# Antibody variants against a bacterial MmcQ/YjbR family DNA-binding protein

The binder, an antibody Fv, covers a surface of this MmcQ/YjbR protein built from strands, loops and a helix, with aromatic side chains in one area and basic ones in another. Every structure and binding outcome here comes from computed models of the complex, with nothing measured.

Target sequence: MADADMLRSLALSLEGASEAPHFDRAAFKVRRIFATLAADGLTANFKFAPDEQQFKCEMLPHAFSPVQNAWGRQGWTTAVLSELEEADLRDALETAWRHALPGRRRT

Starting binder: VH: QVQLQQSGPRLVRPSQTLSLTCAISGDSVSNDVYAWNWIRQSPSRGLEWLGYTRYSSRWKNDYAVSVKSRITVNPDTSRNQFTLQLNSVTPEDTALYYCARTNFDVYFDYWGQGTLVTVSS VL: QSALTQPASVSGSPGQSITISCTGTSSDVGDLYFVSWYQQHPDKAPKVLLYYDDERASGVSSRFSGSKSGNTASLTISGLQAEDQADYHCSSPTSKSFTVFGGGTKLTVL

The two are predicted to dock like this:
């Protein structure tokens, strides 16, 4: 099952990812913040597309729920880390990281 | 549309308490996405962040080290506003005071109009 | 005495490009985290231009761009216009403070 150390390790392994403070949370950013970790290390927030948020919350309702404010409606999603297997945590991080990448690329 | 409207006295005597109020329209002081800040500006010190209050499961505060012993920032949910209290002021506290909102991306997106506070006898 | 150092003034002519630097100057700052830039016209509150080092805030012209390398961030203004004459401030979190501001830069458009 996932924990804060695993989250930090996996997040920082993503290309271009860095860590910075975000109020009392740790934030992980490539261009924009794609994930945050609560100070107690028990929960994390991920930025998903609304359709992806809905899917994860329906498939893993014990682990994922929308953030309880306007940002939840924009795709911010809370996960209880102890309810995630490593594969689910990795998928959540990669999904959120991909959406935070620059949309404009030269081929 | 969010607006921040400041009020409070413009002259304060040394050793007294500087008190300012920032009223919020178009948003709630208890919206847990945001932080509600006080920032001041003087010719000699430039812009200076003083502190914030925010709601995140509970009310939380953070204050600049330079004023931490003298500052309090309080929310007032019933009036949808927040206040600055700065105790034991000296002429060095003379400045243009702003309230401002910090959004999720940790920048100040809405500012009050500013209140010039002079500390002198 | 700011933890972030900016030049006191810069100037340029209409149509030129200019760059304003913002450098972390103390061990408490270290490498800069997320840098924001604010424009302030006389007698007005600051207005955000950039956040996350190089992201433009809503409604901000593409003439404003940002970059960061190590402990130095830069604001570049291309195609200078008279209305760009203002004060410019950078800000960043530090290990000890939610945020600190640079000392500010006065841009004069000649």
């Amino acid at each position: 099952m996932a924990d804060a150390d695993m989250l930090r390790s996996l997040a920082l392994s993503l290309e271009g990812a860095s860590e910075a403070p975000h109020f009392d949370r740790a934030a992980f950013k490539v261009r924009r913040i794609f994930a945050t970790l609560a100070a107690d290390g028990l929960t994390a927030n991920f930025k998903f597309a609304p359709d992806e948020q809905q899917f994860k919350c329906e498939m893993l309702p014990h682990a994922f729920s929308p953030v309880q404010n306007a940002w939840g409606r924009q795709g911010w999603t809370t996960a209880v880390l102890s309810e995630l297997e490593e594969a689910d945590l990795r998928d959540a991080l990669e999904t959120a990281w991909r959406h935070a990448l620059p949309g404009r690329r030269r081929t | 549309q969010v607006q921040l409207q400041q009020s409070g006295p413009r002259l304060v005597r040394p050793s007294q308490t500087l008190s300012l109020t920032c009223a919020i329209s178009g948003d709630s002081v208890s919206n847990d996405v945001y932080a509600w800040n006080w920032i001041r500006q003087s010719p000699s010190r430039g812009l200076e962040w003083l502190g914030y209050t925010r709601y995140s499961s509970r009310w939380k505060n953070d204050y600049a080290v330079s004023v931490k012993s003298r500052i309090t920032v309080n929310p007032d949910t019933s009036r949808n506003q927040f206040t600055l209290q700065l105790n034991s002021v000296t002429p060095e506290d003379t400045a243009l005071y702003y309230c401002a909102r910090t959004n999720f991306d940790v920048y100040f997106d809405y500012w009050g109009q500013g209140t010039l506070v002079t500390v002198s006898s | 005495q700011s933890a972030l150092t900016q030049p006191a003034s810069v100037s340029g002519s209409p149509g030129q490009s200019i760059t304003i630097s913002c450098t972390g100057t103390s061990s408490d700052v270290g490498d800069l985290y997320f840098v924001s830039w604010y424009q302030q016209h006389p007698d007005k509150a600051p207005k955000v231009l950039l956040y996350y080092d190089d992201e433009r805030a809503s409604g901000v012209s593409s003439r404003f761009s940002g970059s960061k390398s190590g402990n130095t961030a830069s604001l570049t203004i291309s195609g200078l216009q008279a209305e760009d004459q203002a004060d410019y401030h950078c800000s960043s979190p530090t290990s000890k403070s939610f945020t600190v501001f640079g000392g500010g830069t006065k841009l004069t458009v000649l």

HC and LC mark the binder's heavy and light chains, each numbered sequentially; residues without a chain label belong to the target. Each step mutates the incumbent, the best design so far.

Step 1. Q: What does HC V33A do in the first heavy-chain loop? A: Predicted binding is about the same, so the start remains the incumbent. Valine rests against Trp71, whereas alanine only grazes Ala70 and Trp71. Neighbouring HC Asp32 gains packing against Asn69, which may offset the reduced contact.

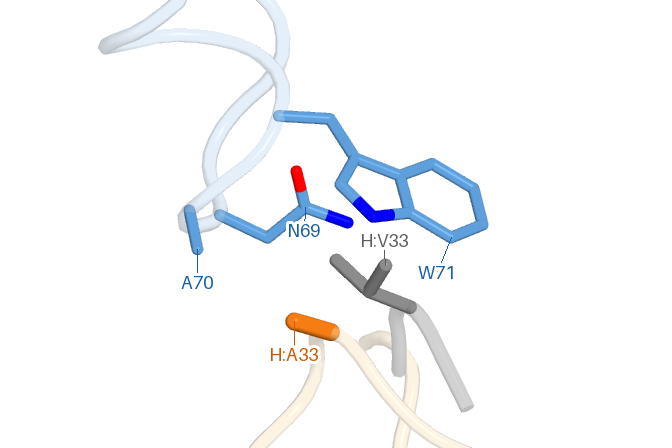
HC V33A near Asn69, Ala70 and Trp71, with the old side chain gray, the new one orange and target residues blue. Only one of the repeated predictions is pictured each time, with dashes for its possible hydrogen bonds; some don't hold up in repeat predictions, and the text doesn't count them.

Step 2. Q: How does HC D32A + LC Y33D fare? A: It brings a large predicted loss. HC Asp32 ordinarily hydrogen-bonds to Asn69, and LC Tyr33 covers Ala20 and Pro21. The variant cannot be placed reliably on the target. Removing a hydrogen-bonding group and putting a charge beside nonpolar residues are both plausible causes.

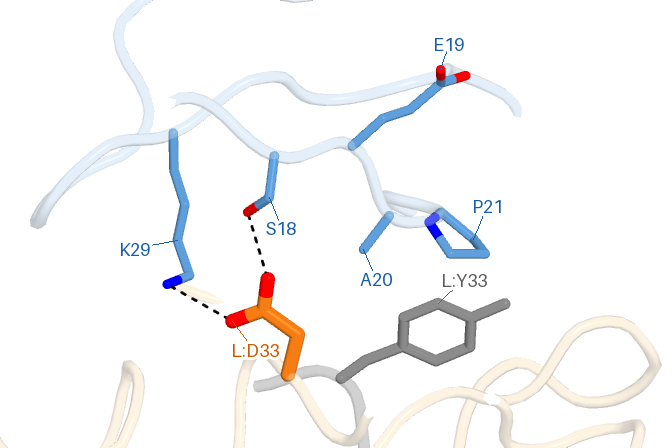
LC Y33D beside target Glu19, Ala20, Pro21 and Lys29.

Step 3. Q: What follows from HC K60V in the second heavy-chain loop? A: It is predicted to strengthen binding and joins the incumbent. Lysine's salt bridge to Asp24 disappears, and valine makes no lasting target contact. Elsewhere, LC Pro93 settles against Pro21. A small shift in fit may be responsible, but the contacts at the mutated site do not explain the gain.

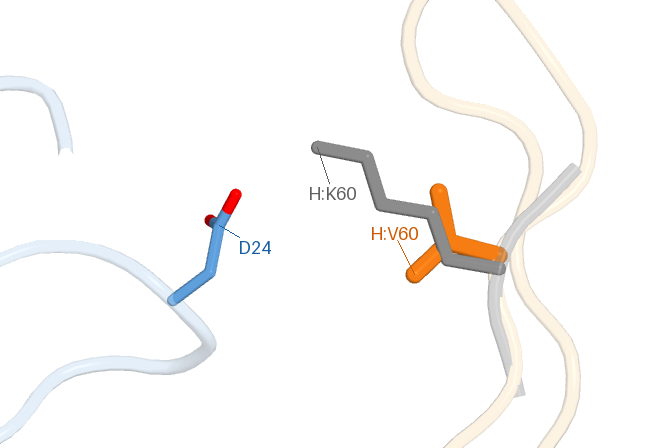
HC K60V and target Asp24.

Step 4. Q: Does LC P93V, in the third light-chain loop, make a difference? A: Predicted binding holds level, and the mutation is set aside. Valine meets Pro21 as proline does. Salt bridges form from HC Arg54 to Asp24 and from LC Asp54 to Arg31, while LC Tyr52 loses Lys29 and Ile33, so the changes may cancel.

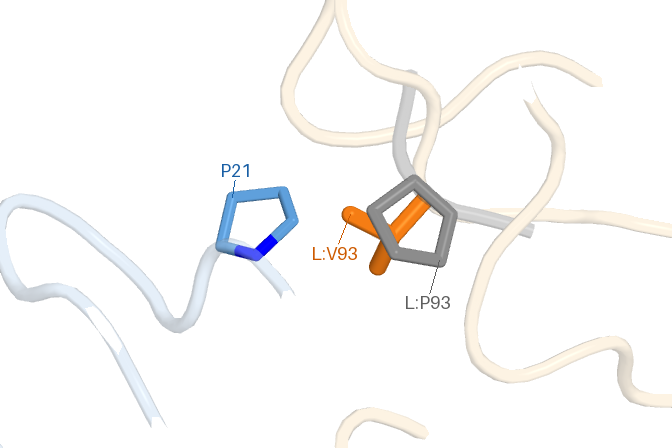
LC P93V next to target Pro21.

Step 5. Q: What happens with HC A35W + LC E55W? A: Predicted binding is far weaker. In the incumbent, HC Ala35 sits against Phe23, and LC Glu55 pairs with the charges of Arg31 and Arg32. No dependable binding arrangement emerges for the variant. Tryptophan may crowd Phe23 or fit poorly by the arginines, but these effects cannot be separated.

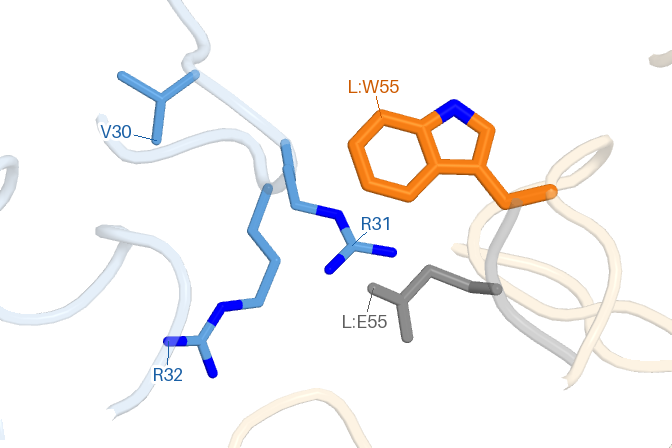
LC E55W near target Val30, Arg31 and Arg32.

Step 6. Q: What comes of HC V33A + HC V60K + HC V106L? A: The result is a predicted gain, and all three are carried forward. HC Ala33 keeps valine's contact with Trp71 but not Asn69, and HC Lys60 restores the Asp24 salt bridge. In the third heavy-chain loop, HC Leu106 reaches both His22 and Phe23, where valine meets only His22. LC Pro93 leaves Pro21. Leucine's longer reach is an appealing explanation, given steps 1 and 3, but it is not tested alone.

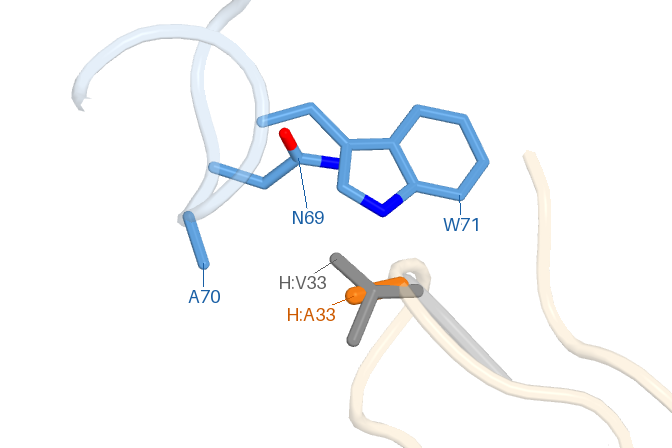
HC V33A with target Asn69, Ala70 and Trp71.

Step 7. Q: What is the effect of LC Y52R + LC F98L? A: The pair is expected to hurt binding. LC Tyr52 lies against Arg32 and Ile33; its replacement puts a positive charge close to Arg32, suggesting repulsion. LC Glu55 also loses its packing against Arg31. LC Leu98 still touches Phe23, though giving up an aromatic ring there may contribute.

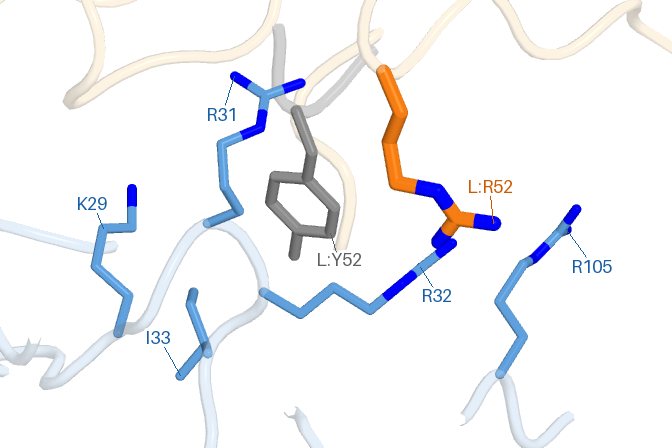
LC Y52R among target Lys29, Arg31, Arg32 and Ile33.

Step 8. Q: How does HC A33D compare with the incumbent? A: Predicted binding is weaker, so alanine stays. Both side chains contact Trp71, and aspartate gains no polar partner. The likely cost is partly withdrawing a charged group from water to lay it against an aromatic ring.

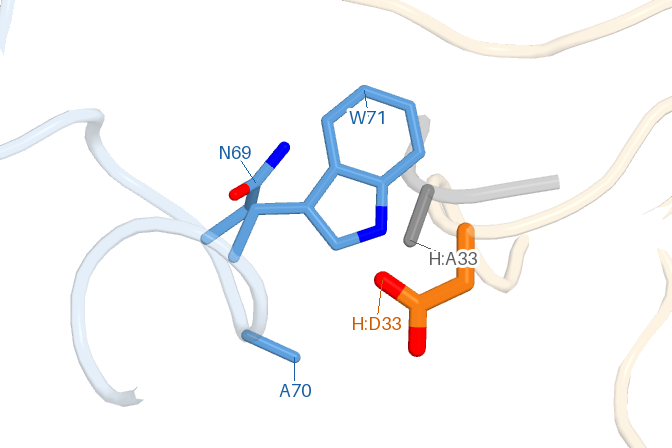
HC A33D beside target Asn69, Ala70 and Trp71.

Step 9. Q: What about HC Y52L + HC R54S + LC D53Y? A: Together they are predicted to weaken binding greatly, and the modelled complex is too uncertain to show new contacts. HC Tyr52 and HC Arg54 normally lean on Phe23, while LC Asp53 forms a salt bridge with Lys29. The shorter heavy-chain residues probably leave Phe23 less enclosed, and tyrosine cannot supply aspartate's charge.

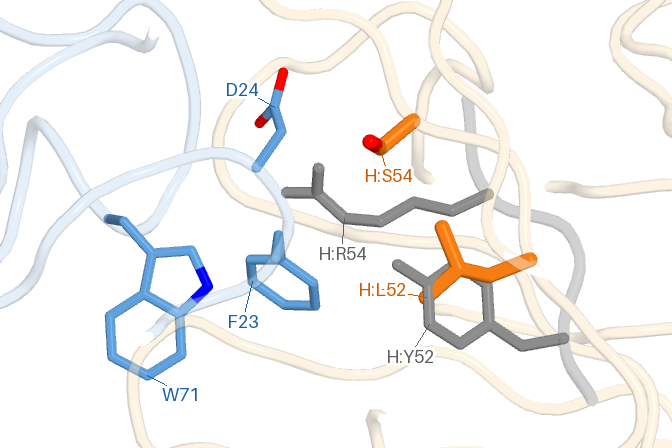
HC R54S + HC Y52L near target Phe23, Asp24 and Trp71.

Step 10. Q: Where does LC E55Y + LC P93V lead? A: Predicted binding is stronger, making this the incumbent. LC Tyr55 gives up glutamate's salt bridges and instead lies against Arg31 and Arg32, plausibly because an aromatic face suits arginine's flat, charged end. LC Val93 brushes Pro21, where proline has no steady contact. Valine's neutral showing in step 4 points toward tyrosine, although that comparison uses an earlier incumbent.

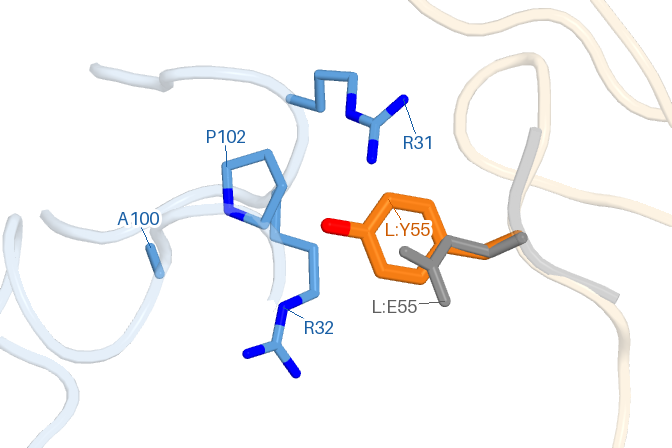
LC E55Y with target Arg31, Arg32, Ala100 and Pro102.

Step 11. Q: What results from HC A33Y + HC F104E + LC T94I? A: There is a large predicted loss, despite added contacts. HC Tyr33 extends beyond Trp71 to Ala70 and Gln74, HC Asp32 gains a backbone hydrogen bond with Trp71, and LC Val93 closes on Pro21, which LC Ile94, like threonine, only skims. HC Phe104 nestles among His22, Ile33, Trp71 and Trp76. Glutamate keeps the backbone bond to His22, forms a salt bridge with Lys47 and hydrogen-bonds to Trp76, but retains packing only with Trp71. Polar links may be poor compensation for removing a ring from this largely nonpolar pocket.

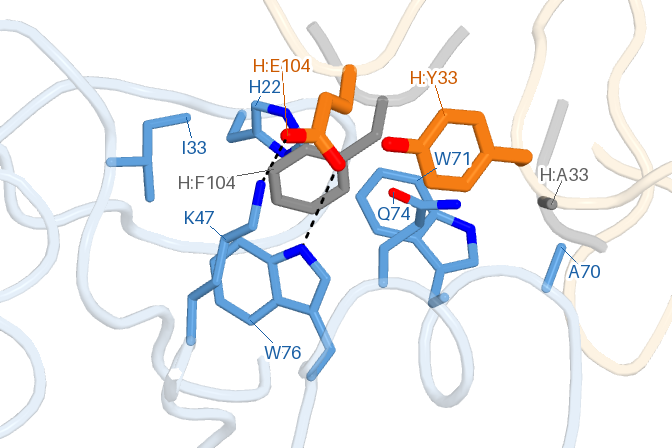
HC F104E + HC A33Y amid target His22, Ile33, Lys47, Trp71 and Trp76.

Step 12. Q: How does the design respond to HC F104R + LC Y33L + LC F98M? A: Predicted binding is much weaker, with no trustworthy placement on the target. The mutations strip aromatic rings from the tryptophan-lined pocket, the Ala20 and Pro21 surface, and the side of Phe23, respectively. Burying arginine's charge may be especially costly, though its share is unknown.

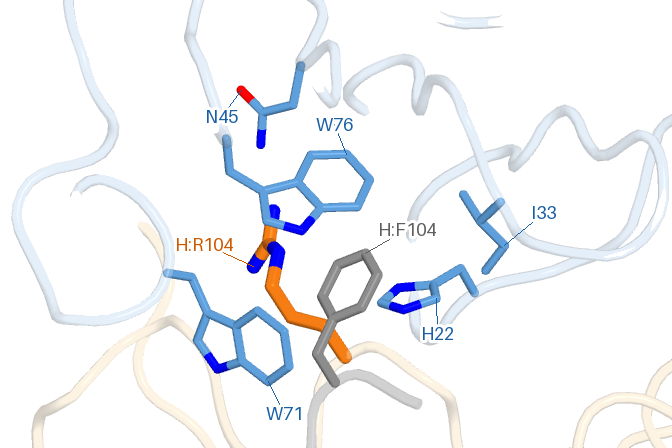
HC F104R near target His22, Ile33, Trp71 and Trp76.

Step 13. Q: What does HC D32W + HC Y52D change? A: It is expected to hurt binding badly. HC Trp32 trades the Asn69 hydrogen bond for contact with Val67, and HC Asp52 loses tyrosine's hold on Phe23. LC Phe98 also leaves Phe23, and LC Tyr33 leaves Ala20. New contacts from HC Tyr34 to Trp71 and HC Thr102 to Phe23 apparently cannot repair a disturbance spanning both chains.

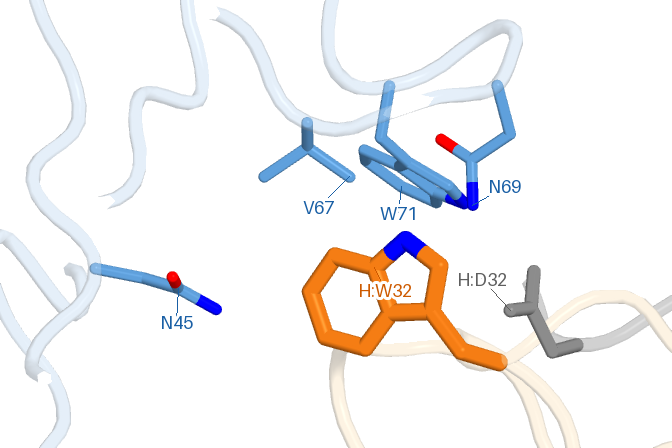
HC D32W beside target Val67, Asn69 and Trp71.

Step 14. Q: What happens when LC Y55F removes a hydroxyl group? A: Predicted binding is essentially unchanged, and the incumbent keeps tyrosine. Phenylalanine also rests against Arg31 and Arg32, suggesting that the ring supplies the useful contact and the hydroxyl adds little.

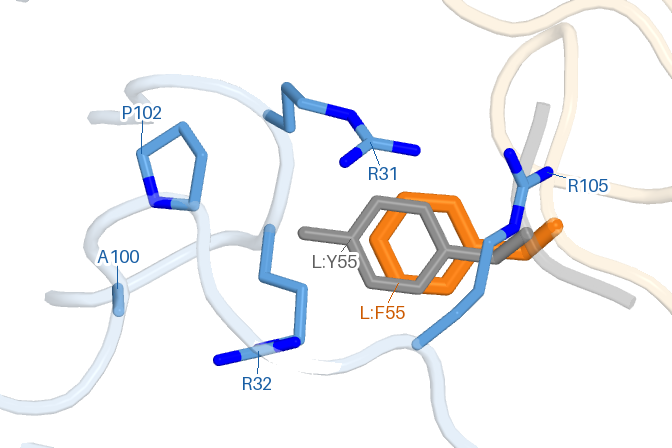
LC Y55F near target Arg31, Arg32 and Pro102.

Step 15. Q: How does HC L106I + LC Y33F turn out? A: It gives a predicted loss. HC Ile106 keeps His22 but loses Phe23, whereas LC Phe33 preserves tyrosine's contacts with Ala20 and Pro21. Isoleucine, like valine, branches close to the backbone and may lack leucine's reach, although a role for the missing hydroxyl cannot be excluded.

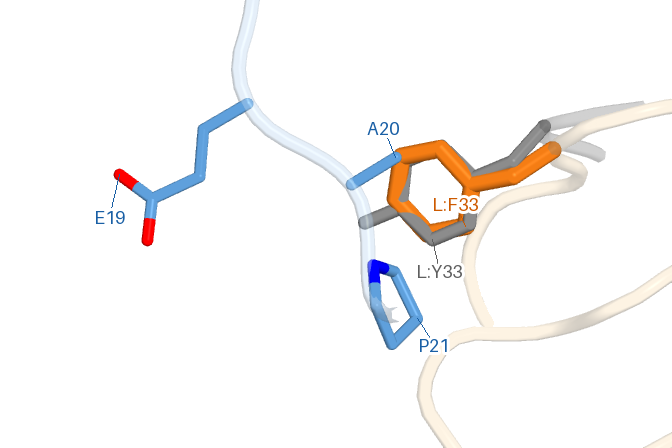
LC Y33F alongside target Glu19, Ala20 and Pro21.

Step 16. Q: Does HC D32T alter the prediction? A: Modelled binding stays about even, and aspartate is retained. Threonine also hydrogen-bonds to Asn69, so a small polar group appears sufficient here, with or without a negative charge.

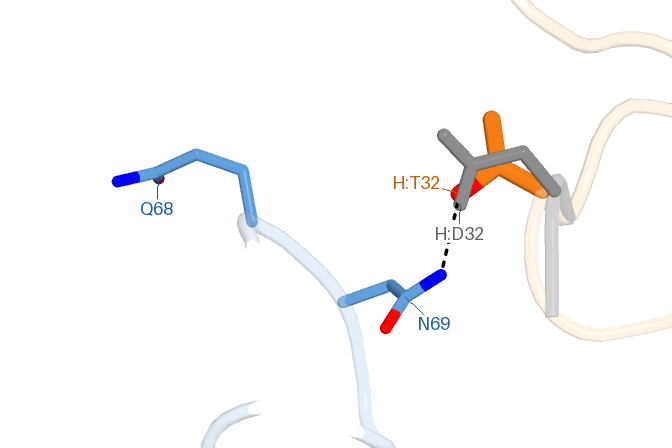
HC D32T by target Gln68 and Asn69.

Step 17. Q: What is the outcome of HC F104Y + LC Y55H? A: The combination is predicted to weaken binding. HC Tyr104 keeps the backbone bond and its packing with His22, Trp71 and Trp76, but loses Ile33. LC His55 still meets Arg31 and Arg32. The added hydroxyl may sit awkwardly in the pocket, or histidine's smaller, more polar ring may suit the arginines less well.

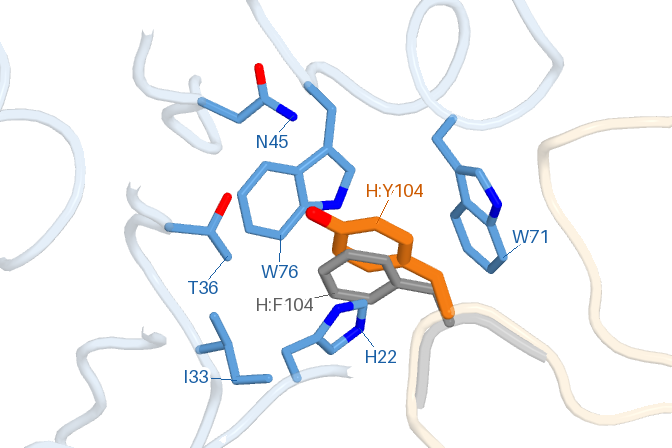
HC F104Y among target His22, Ile33, Trp71 and Trp76.

Step 18. Q: What does HC R54Y + HC F104M + LC Y52L produce? A: The predicted loss is large. HC Tyr54 exchanges arginine's contact with Phe23 for packing and a hydrogen bond with Asp24. HC Met104 keeps the backbone bond and aromatic neighbours but loses Ile33, which LC Leu52 now touches in addition to Arg32. HC Tyr34 and HC Asn103 gain Trp71, and HC Thr102 gains Phe23. These contacts do not readily explain so steep a drop, though aliphatic side chains may fit less snugly than the rings they replace.

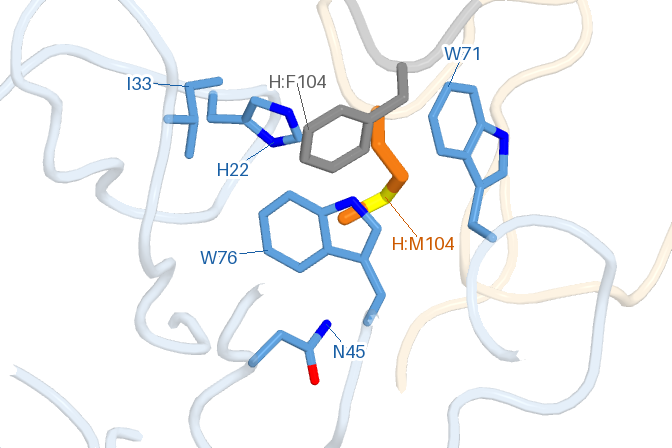
HC F104M with target His22, Ile33, Trp71 and Trp76.

The best design overall is the incumbent from step 10, which differs from the start by HC V33A + HC V106L + LC E55Y + LC P93V. Its interface is modelled with confidence, and its predicted binding is far stronger than the start's.

Final binder: VH: QVQLQQSGPRLVRPSQTLSLTCAISGDSVSNDAYAWNWIRQSPSRGLEWLGYTRYSSRWKNDYAVSVKSRITVNPDTSRNQFTLQLNSVTPEDTALYYCARTNFDLYFDYWGQGTLVTVSS VL: QSALTQPASVSGSPGQSITISCTGTSSDVGDLYFVSWYQQHPDKAPKVLLYYDDYRASGVSSRFSGSKSGNTASLTISGLQAEDQADYHCSSVTSKSFTVFGGGTKLTVL

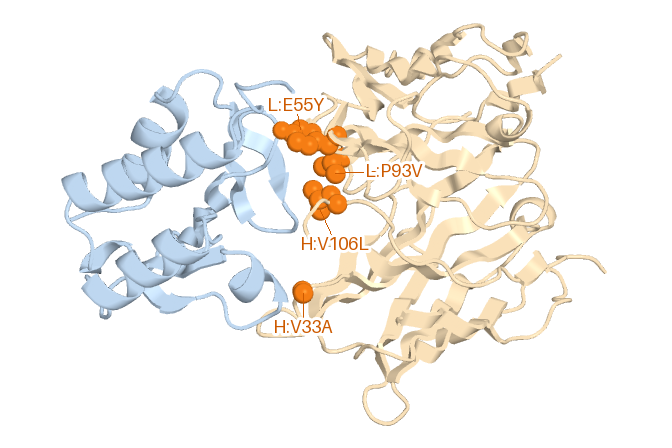
The whole final complex, with the target pale blue, the binder pale orange and side chains that differ from the start as orange spheres.

The predictions favor a binder that fits closely around the target's aromatic residues. That means phenylalanine at HC 104 among His22, Ile33, Trp71 and Trp76, and leucine at HC 106 spanning His22 and Phe23. HC Ala35, HC Tyr52, HC Arg54 and LC Phe98 complete the enclosure of Phe23, while LC Tyr33 covers Ala20 and Pro21. Most of these preferences are inferred from combined mutations.

At Arg31 and Arg32, the models favor tyrosine or phenylalanine at LC 55, alongside LC Tyr52 and a salt bridge from LC Asp54. HC 32 suits a small hydrogen-bonding partner for Asn69, and HC 33 a small nonpolar residue, while the salt bridge from HC 60 appears dispensable. The predictions argue against charge beside Trp71 or in its pocket, positive charge near Arg32, and crowding or uncovering Phe23, even when new contacts appear elsewhere.